User: The target is a DUF3025 domain-containing protein from Nitrosomonas, possibly just one domain of it, and the binder is a 63-residue minibinder.

Target sequence: MTGWNPYFCDFSPIFSPLKPVARFIRQYNRWPAYHDIENLQRKAGVHITAGPGLPVRFVPPGTTSGDDLQQYYEARIYLTGEVSTRPESWHDLFNALVWMTFPHTKAALNRIHYHALTAMMPEKKDRRGSLRDAATLFDESGVVVLSSQPLLIESLRRHEWKTVFWQQRNAVLSSMRFIVFGHALFEKALNPYTGMTGKGVFFQIEENFLRQPLTEQLKMIDRWLADFVMRRLTCNADMSPIPVLGYPGWSKDNMAEGYYDNRQYFRPLTRKKQNRPGRDWRSDDAGCR

Starting binder: MVKVSDLLDIKFDDNPEPAPNTNIAATYKTPKDPSKRYFALAKYLEDENGDKWLKIFGRSKLR

The predicted pose of the binder on its target:
């Protein structure tokens, strides 16, 4: 097998958000061609659009339809719907799968990048750069942390890793989920390593949310994330570092308490950072300045 | 459960008139604190009297 494996979603529970779309990939003995990716959209019943509403297509690199502005990756998507996609690339395949799974969030990120590039946002250049950096970071490495227990969220914000992942392990399993968004984080999960860190955003849910079918949960998360990205994301400090392999069962090694004693991966929060709550519903702190 | 007629300025994300028993996203204010707007994920329900309700799955303050 030359690097293609149609059963990649069985490698880890990390891939669970991709399963509804990726179940149709199992029919391919080799890397999906561009036509196969288009068929995947139809079979999954998704119709995805770019920031302004144009239909999205995954196309070979270097095929452009336009002027100098369309040479920029995100502007090309915004202006034409064309997503430059390398063949035989896990990175770019995961990007396509995330587009199909979280289409409203991807469209929102595309809109942010286009408006920042074209100065359609009425902010100073420095602020546009911070927003673009945060949007890129979430797009590549984002993870949504859901919990029906808000105290678990607050403990993660304070970097109380062993408390949450080990001491409260049963509460985590019953009330908390990590949902990976970042296509580069999915790519890393093919060969997981200690040090894998997501850029976390927190969503307090009611208990009944987790009882909904996975496809309904993903649709709702997509709407919440799109709203977060458009209305609340301003800079990197609006996201929290999450050592994703700490989530129970996401590493074979986290079945032992001593796994959480590695303070290079499970870094404690400094005193100054402990006095600054994360960017949940809530702080009026300017945060990113 | 939250009665839709008790909310202020409700706006549904996709369909301005959602079908009953569907999951929706909406923004709204409450009368008790009209300075704050919420984004909510909910099941949209209709009771036997025709009144509309939201069974909240989660919400966030917008501003």
């Amino acid at each position: 097998m030359t690097g293609w494996n149609p059963y990649f979603c069985d490698f880890s529970p990390i891939f669970s958000p991709l399963k509804p779309v990726a179940r149709f990939i199992r029919q391919y003995n080799r890397w999906p061609a561009y036509h196969d990716i288009e068929n995947l959209q139809r079979k999954a019943g998704v119709h995805i659009t770019a920031g302004p509403g144009l239909p999205v297509r995954f196309v070979p690199p270097g095929t452009t339809s336009g002027d100098d502005l369309q040479q920029y990756y995100e502007a090309r998507i915004y202006l034409t719907g064309e997503v430059s996609t390398r063949p035989e690339s896990w990175h770019d395949l995961f990007n396509a799968l995330v587009w199909m799974t979280f289409p409203h969030t991807k469209a929102a990120l595309n809109r942010i990048h286009y408006h920042a590039l074209t100065a359609m946002m009425p902010e100073k250049k420095d602020r546009r750069g911070s927003l673009r950096d945060a949007a890129t970071l979430f797009d590549e490495s984002g993870v949504v942390v859901l919990s029906s227990q808000p105290l678990l969220i607050e403990s993660l914000r304070r970097h109380e890793w062993k408390t949450v992942f080990w001491q409260q392990r049963n509460a985590v399993l019953s009330s908390m989920r990590f949902i990976v968004f970042g296509h580069a984080l999915f790519e890393k999960a093919l060969n997981p390593y200690t040090g894998m860190t997501g850029k976390g955003v927190f969503f307090q849910i009611e208990e009944n949310f987790l009882r909904q079918p996975l496809t309904e949960q993903l649709k709702m998360i997509d709407r919440w994330l799109a709203d977060f990205v458009m209305r609340r994301l301003t800079c990197n400090a609006d996201m929290s570092p999450i050592p994703v392999l700490g989530y129970p069962g996401w590493s074979k090694d986290n079945m032992a308490e001593g796994y959480y004693d590695n303070r290079q991966y499970f870094r404690p929060l400094t005193r100054k950072k402990q006095n600054r709550p994360g960017r949940d519903w809530r702080s009026d702190d300017a945060g990113c300045r | 459960m939250v009665k839709v007629s008790d909310l202020l300025d409700i706006k549904f994300d996709d369909n301005p008139e959602p079908a009953p028993n569907t999951n929706i996203a909406a923004t709204y204010k409450t009368p008790k604190d009209p300075s704050k707007r919420y984004f909510a994920l909910a099941k949209y329900l209709e009771d036997e009297n025709g009144d509309k309700w939201l069974k909240i799955f989660g919400r966030s303050k917008l501003r």

Where is the site?

Reply: It lies mainly on the target's helical stretch from Glu216 to Arg232 and the nearby segment from Phe203 to Gln212. All structures and effects on binding here are a model's predictions, not measurements. Each mutant is compared with the parent, the best design so far.

User: Binder Phe57, on the third strand, makes a backbone hydrogen bond with target Glu206 and packs against Asn208, Phe209, Gln212 and Met220. What does F57V do to target engagement?

Reply: Engagement is predicted to be far weaker, with no reliable bound structure. Valine is hydrophobic but probably too short to cover the surface under the ring. Phe57 stays.

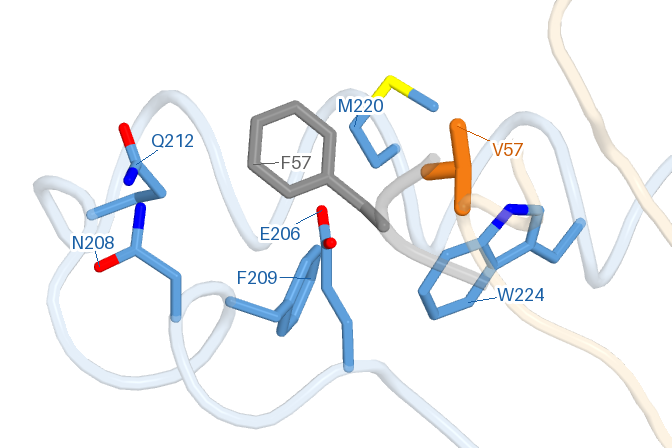
F57V near target Glu206, Phe209 and Met220, with the old side chain gray, the new one orange and target residues blue. The close-ups each come from a single predicted structure, whose polar contacts are dashed; the description keeps to bonds found in a majority of the models.

User: Binder Leu62, in a loop, only grazes target Asp227 and Arg231. What happens to binding with L62H?

Reply: Predicted binding increases. His62 hydrogen bonds to Asp227 and rests against Arg231. A polar ring likely suits these charged neighbors better than leucine, which has no side-chain hydrogen bond to offer. This mutant becomes the parent.

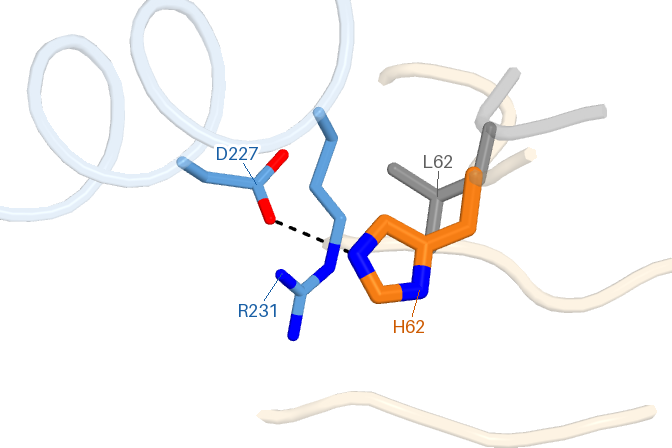
L62H with target Asp227 and Arg231.

User: Binder Ile24, on the first strand, has no lasting contact with the target. Is I24V predicted to strengthen or weaken binding?

Reply: It is predicted to weaken it. Val24 makes no lasting contact either, so the interface doesn't explain the loss. The missing methyl group may matter to the binder's own packing. Ile24 stays.

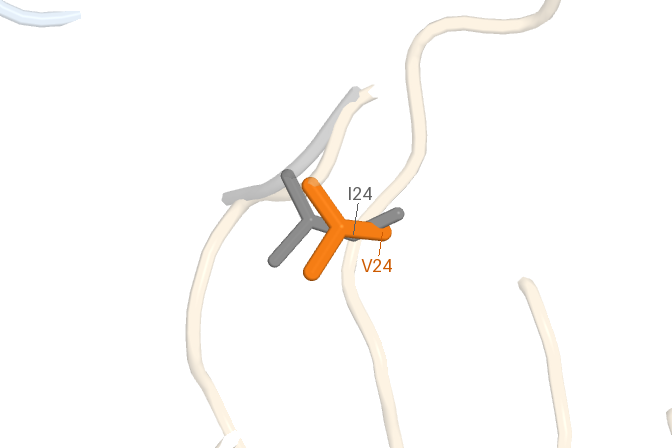
I24V, with no target residue close enough to be drawn.

User: Binder Leu41, on the second strand, lies against target Phe203 and Met220. Before I order L41I, does it hurt binding?

Reply: No, it is predicted to help. Ile41 keeps those contacts and also reaches target Phe209. Its different branching probably fits this hydrophobic patch better, and isoleucine generally favors strands. The parent now carries L62H and L41I.

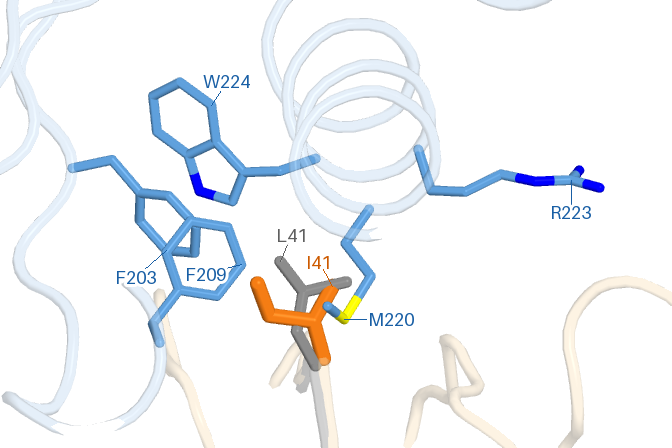
L41I among target Phe203, Phe209 and Met220.

User: Binder Phe39, also on the second strand, packs against target Arg223, Trp224 and Asp227. Does F39Y tend to improve or spoil binding?

Reply: It is predicted to spoil it badly, leaving no dependable binding arrangement. Tyrosine adds only a hydroxyl, so perhaps the tip of the ring has no spare room or no suitable polar partner. The edit is dropped.

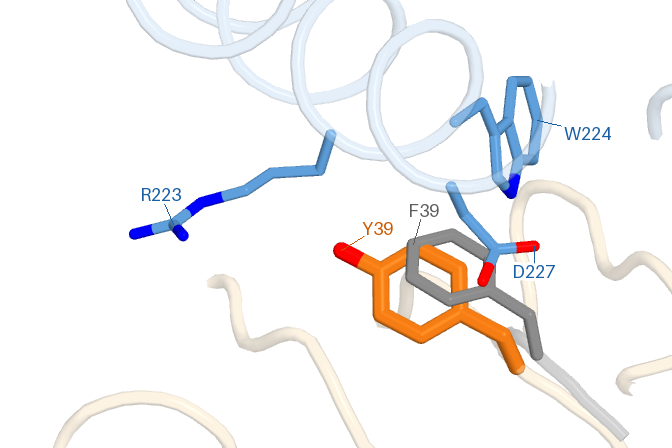
F39Y beside target Arg223, Trp224 and Asp227.

User: Binder Asp14, in a loop, forms a salt bridge with target Arg223. How does the D14Y mutant bind compared with the parent?

Reply: It is expected to bind more weakly. Tyr14 leans on target His104 and Arg223, but the salt bridge is gone, and the new packing apparently fails to make up for it. Asp14 stays.

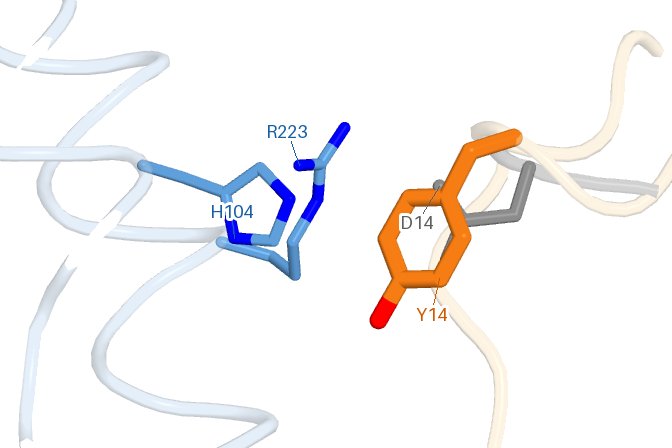
D14Y with target His104 and Arg223.

User: Back to binder Phe39 and its packing on target Arg223, Trp224 and Asp227. Predict the consequence of F39S for engagement.

Reply: Engagement is probably weaker, according to the prediction. Ser39 hydrogen bonds to Asp227, while binder Ser60 gains packing on target Trp224 and a hydrogen bond to Arg232. These gains seem not to replace the ring. Serine may be small enough to be accommodated where tyrosine is not, yet too small to fill the space. Phe39 stays.

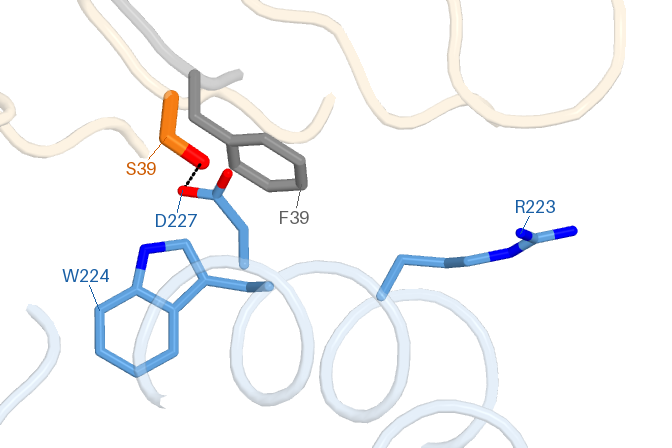
F39S beside target Arg223, Trp224 and Asp227.

User: Binder Phe57 still pairs with target Glu206 through the backbone and contacts Asn208, Phe209, Gln212 and Met220. What happens with F57V now that the parent has His62 and Ile41?

Reply: Predicted binding drops steeply again, and no trustworthy complex emerges. The gains elsewhere apparently cannot compensate for losing this ring. The parent is unchanged.

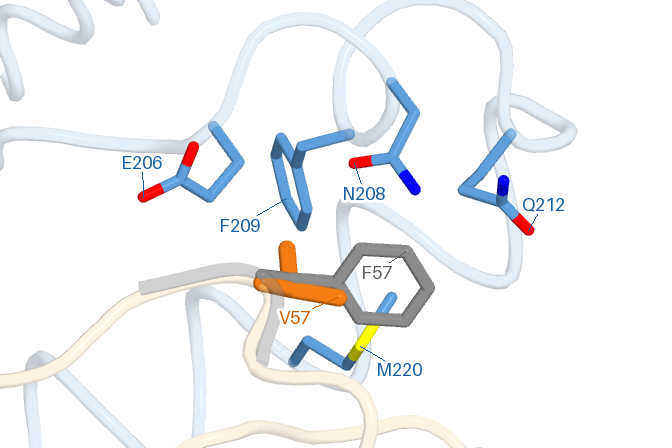
F57V laid onto the earlier design's pose, near target Glu206, Phe209 and Met220.

User: Binder Lys61, on the third strand, hydrogen bonds to target Arg232 through its backbone. Is K61R predicted to strengthen or weaken binding?

Reply: Neither; predicted binding stays about the same. Arg61 makes the same backbone bond, which likely depends little on which long, positive side chain is attached. The parent keeps Lys61.

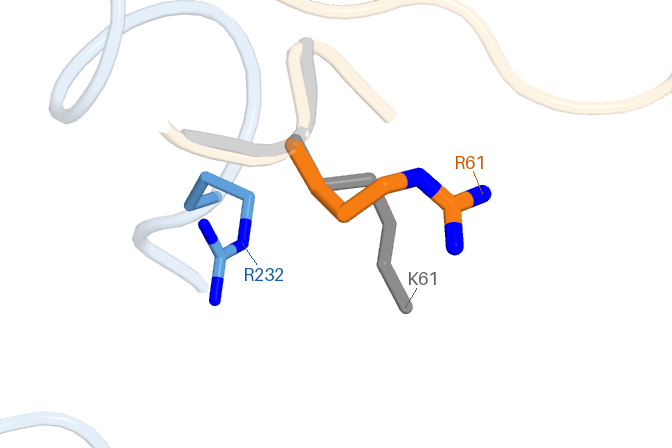
K61R next to target Arg232.

User: Binder Asn23, on the first strand, hydrogen bonds to target Glu216 and touches Met220. Would N23E hurt binding?

Reply: Yes, predicted binding suffers severely, and the binder has no convincing placement. Asparagine's amide can donate a hydrogen bond to Glu216. Glutamate normally cannot, and its negative charge would probably repel that residue. Asn23 stays.

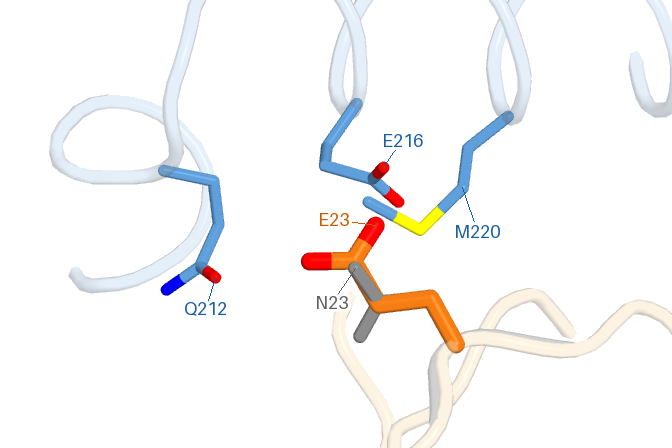
N23E laid onto the earlier design's pose, near target Gln212, Glu216 and Met220.

User: Binder Asp13, in a loop, packs against target Arg223 and forms a salt bridge with it. Does D13W tend to improve or spoil binding?

Reply: It is predicted to improve it. Trp13 gives up the salt bridge but hydrogen bonds to target His104 and spreads across His104, Arg223, Ala226 and Met230. The broad indole, with its hydrogen-bond donor, probably gains more than the charge provided, especially as binder Asp14 remains to pair with Arg223. D13W joins L62H and L41I in the parent.

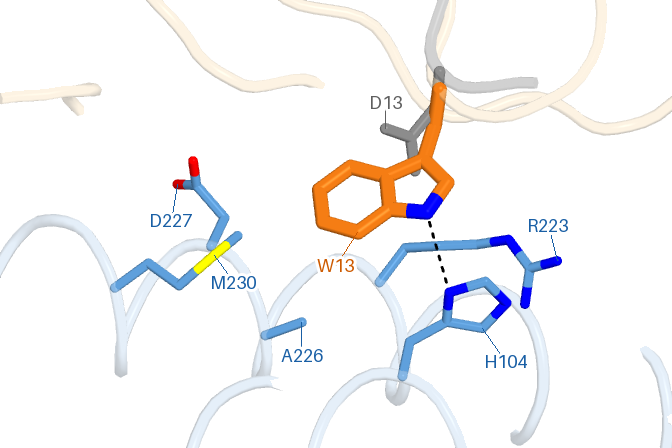
D13W among target His104, Arg223, Ala226 and Met230.

User: Take binder Phe57 again, with its backbone bond to target Glu206 and its ring against Asn208, Phe209, Gln212 and Met220. How does the F57Y mutant compare with the parent?

Reply: It is expected to bind about as well. Tyr57 keeps the backbone bond and the packing on Phe209, Gln212 and Met220, loses the Asn208 contact and adds a hydrogen bond to Gln212. Binder Arg63 also gains a hydrogen bond to the backbone of target Arg231. Keeping the aromatic ring seems to be what counts, with no clear net gain from the extra bonds. The parent keeps Phe57.

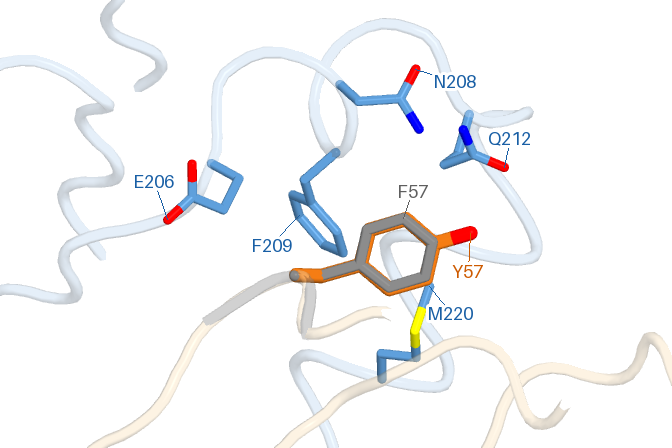
F57Y with target Glu206, Asn208, Phe209, Gln212 and Met220.

User: Binder Ile41 sits against target Phe203, Phe209 and Met220. What does I41E do to engagement?

Reply: Engagement is predicted to be much weaker, with no credible bound position. Leucine and isoleucine both suit this nonpolar patch, whereas glutamate would likely bury a charge without a partner. Ile41 stays.

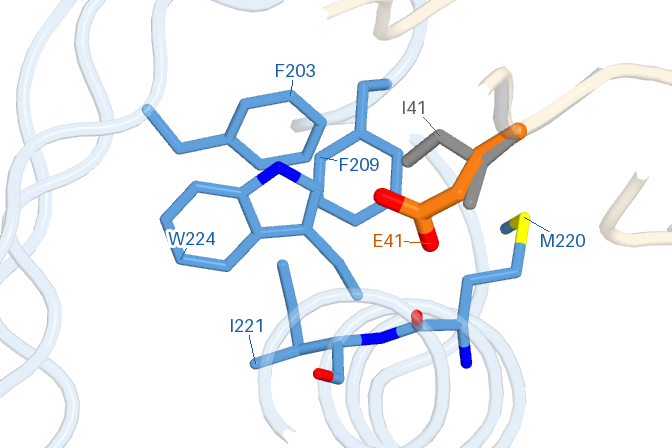
I41E laid onto the earlier design's pose, near target Phe203, Phe209 and Met220.

User: What happens to binding if F57Q replaces the binder ring that lies on target Asn208, Phe209, Gln212 and Met220, beside the backbone bond to Glu206?

Reply: Predicted binding falls sharply, and the model finds no dependable way to seat the binder. Glutamine has more reach than valine, but it is polar and flexible. Since only phenylalanine and tyrosine hold up among the residues tried, the position probably needs a broad aromatic face. The edit is dropped.

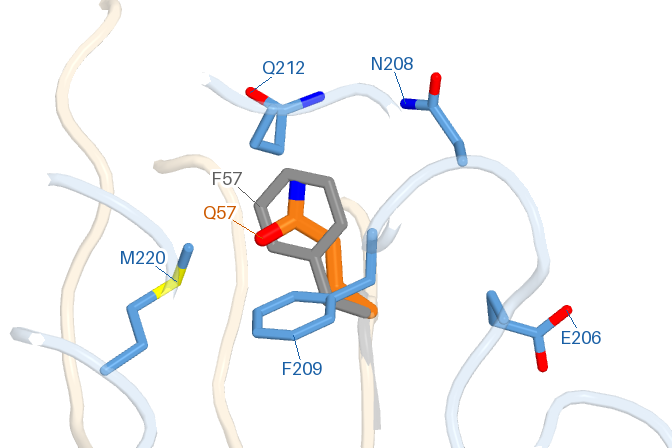
F57Q laid onto the earlier design's pose, near target Glu206, Phe209 and Met220.

User: Which design is best overall?

Reply: The one carrying D13W, L41I and L62H. It is predicted to bind far better than the starting binder, and its interface is modelled with confidence.

Final binder: MVKVSDLLDIKFWDNPEPAPNTNIAATYKTPKDPSKRYFAIAKYLEDENGDKWLKIFGRSKHR

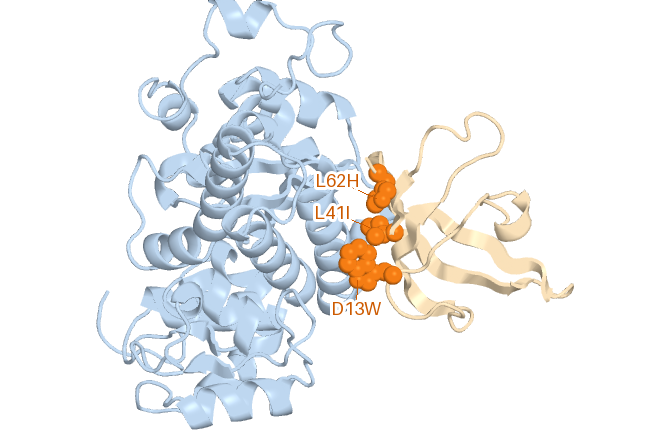
The whole final complex, with the target pale blue, the binder pale orange and the side chains that differ from the start as orange spheres.

User: What does this target want from a binder?

Reply: The predictions favor a hydrophobic center. That means phenylalanine or tyrosine at binder position 57 against target Phe209 and Met220, isoleucine at 41 against Phe203, Phe209 and Met220, and phenylalanine at 39 against Arg223, Trp224 and Asp227. Tryptophan at 13 extends the packing to target His104, Ala226 and Met230.

Around this center they favor matched polar partners: binder Asp14 for target Arg223, Asn23 for Glu216 and His62 for Asp227. Binder position 61 accepts lysine or arginine, and Ile24 is worth keeping despite its lack of steady target contact.

They argue against valine or glutamine at binder position 57, tyrosine or serine at 39, tyrosine in place of the charge at 14, and glutamate at 23 or 41, where it would face an acidic residue or a hydrophobic patch.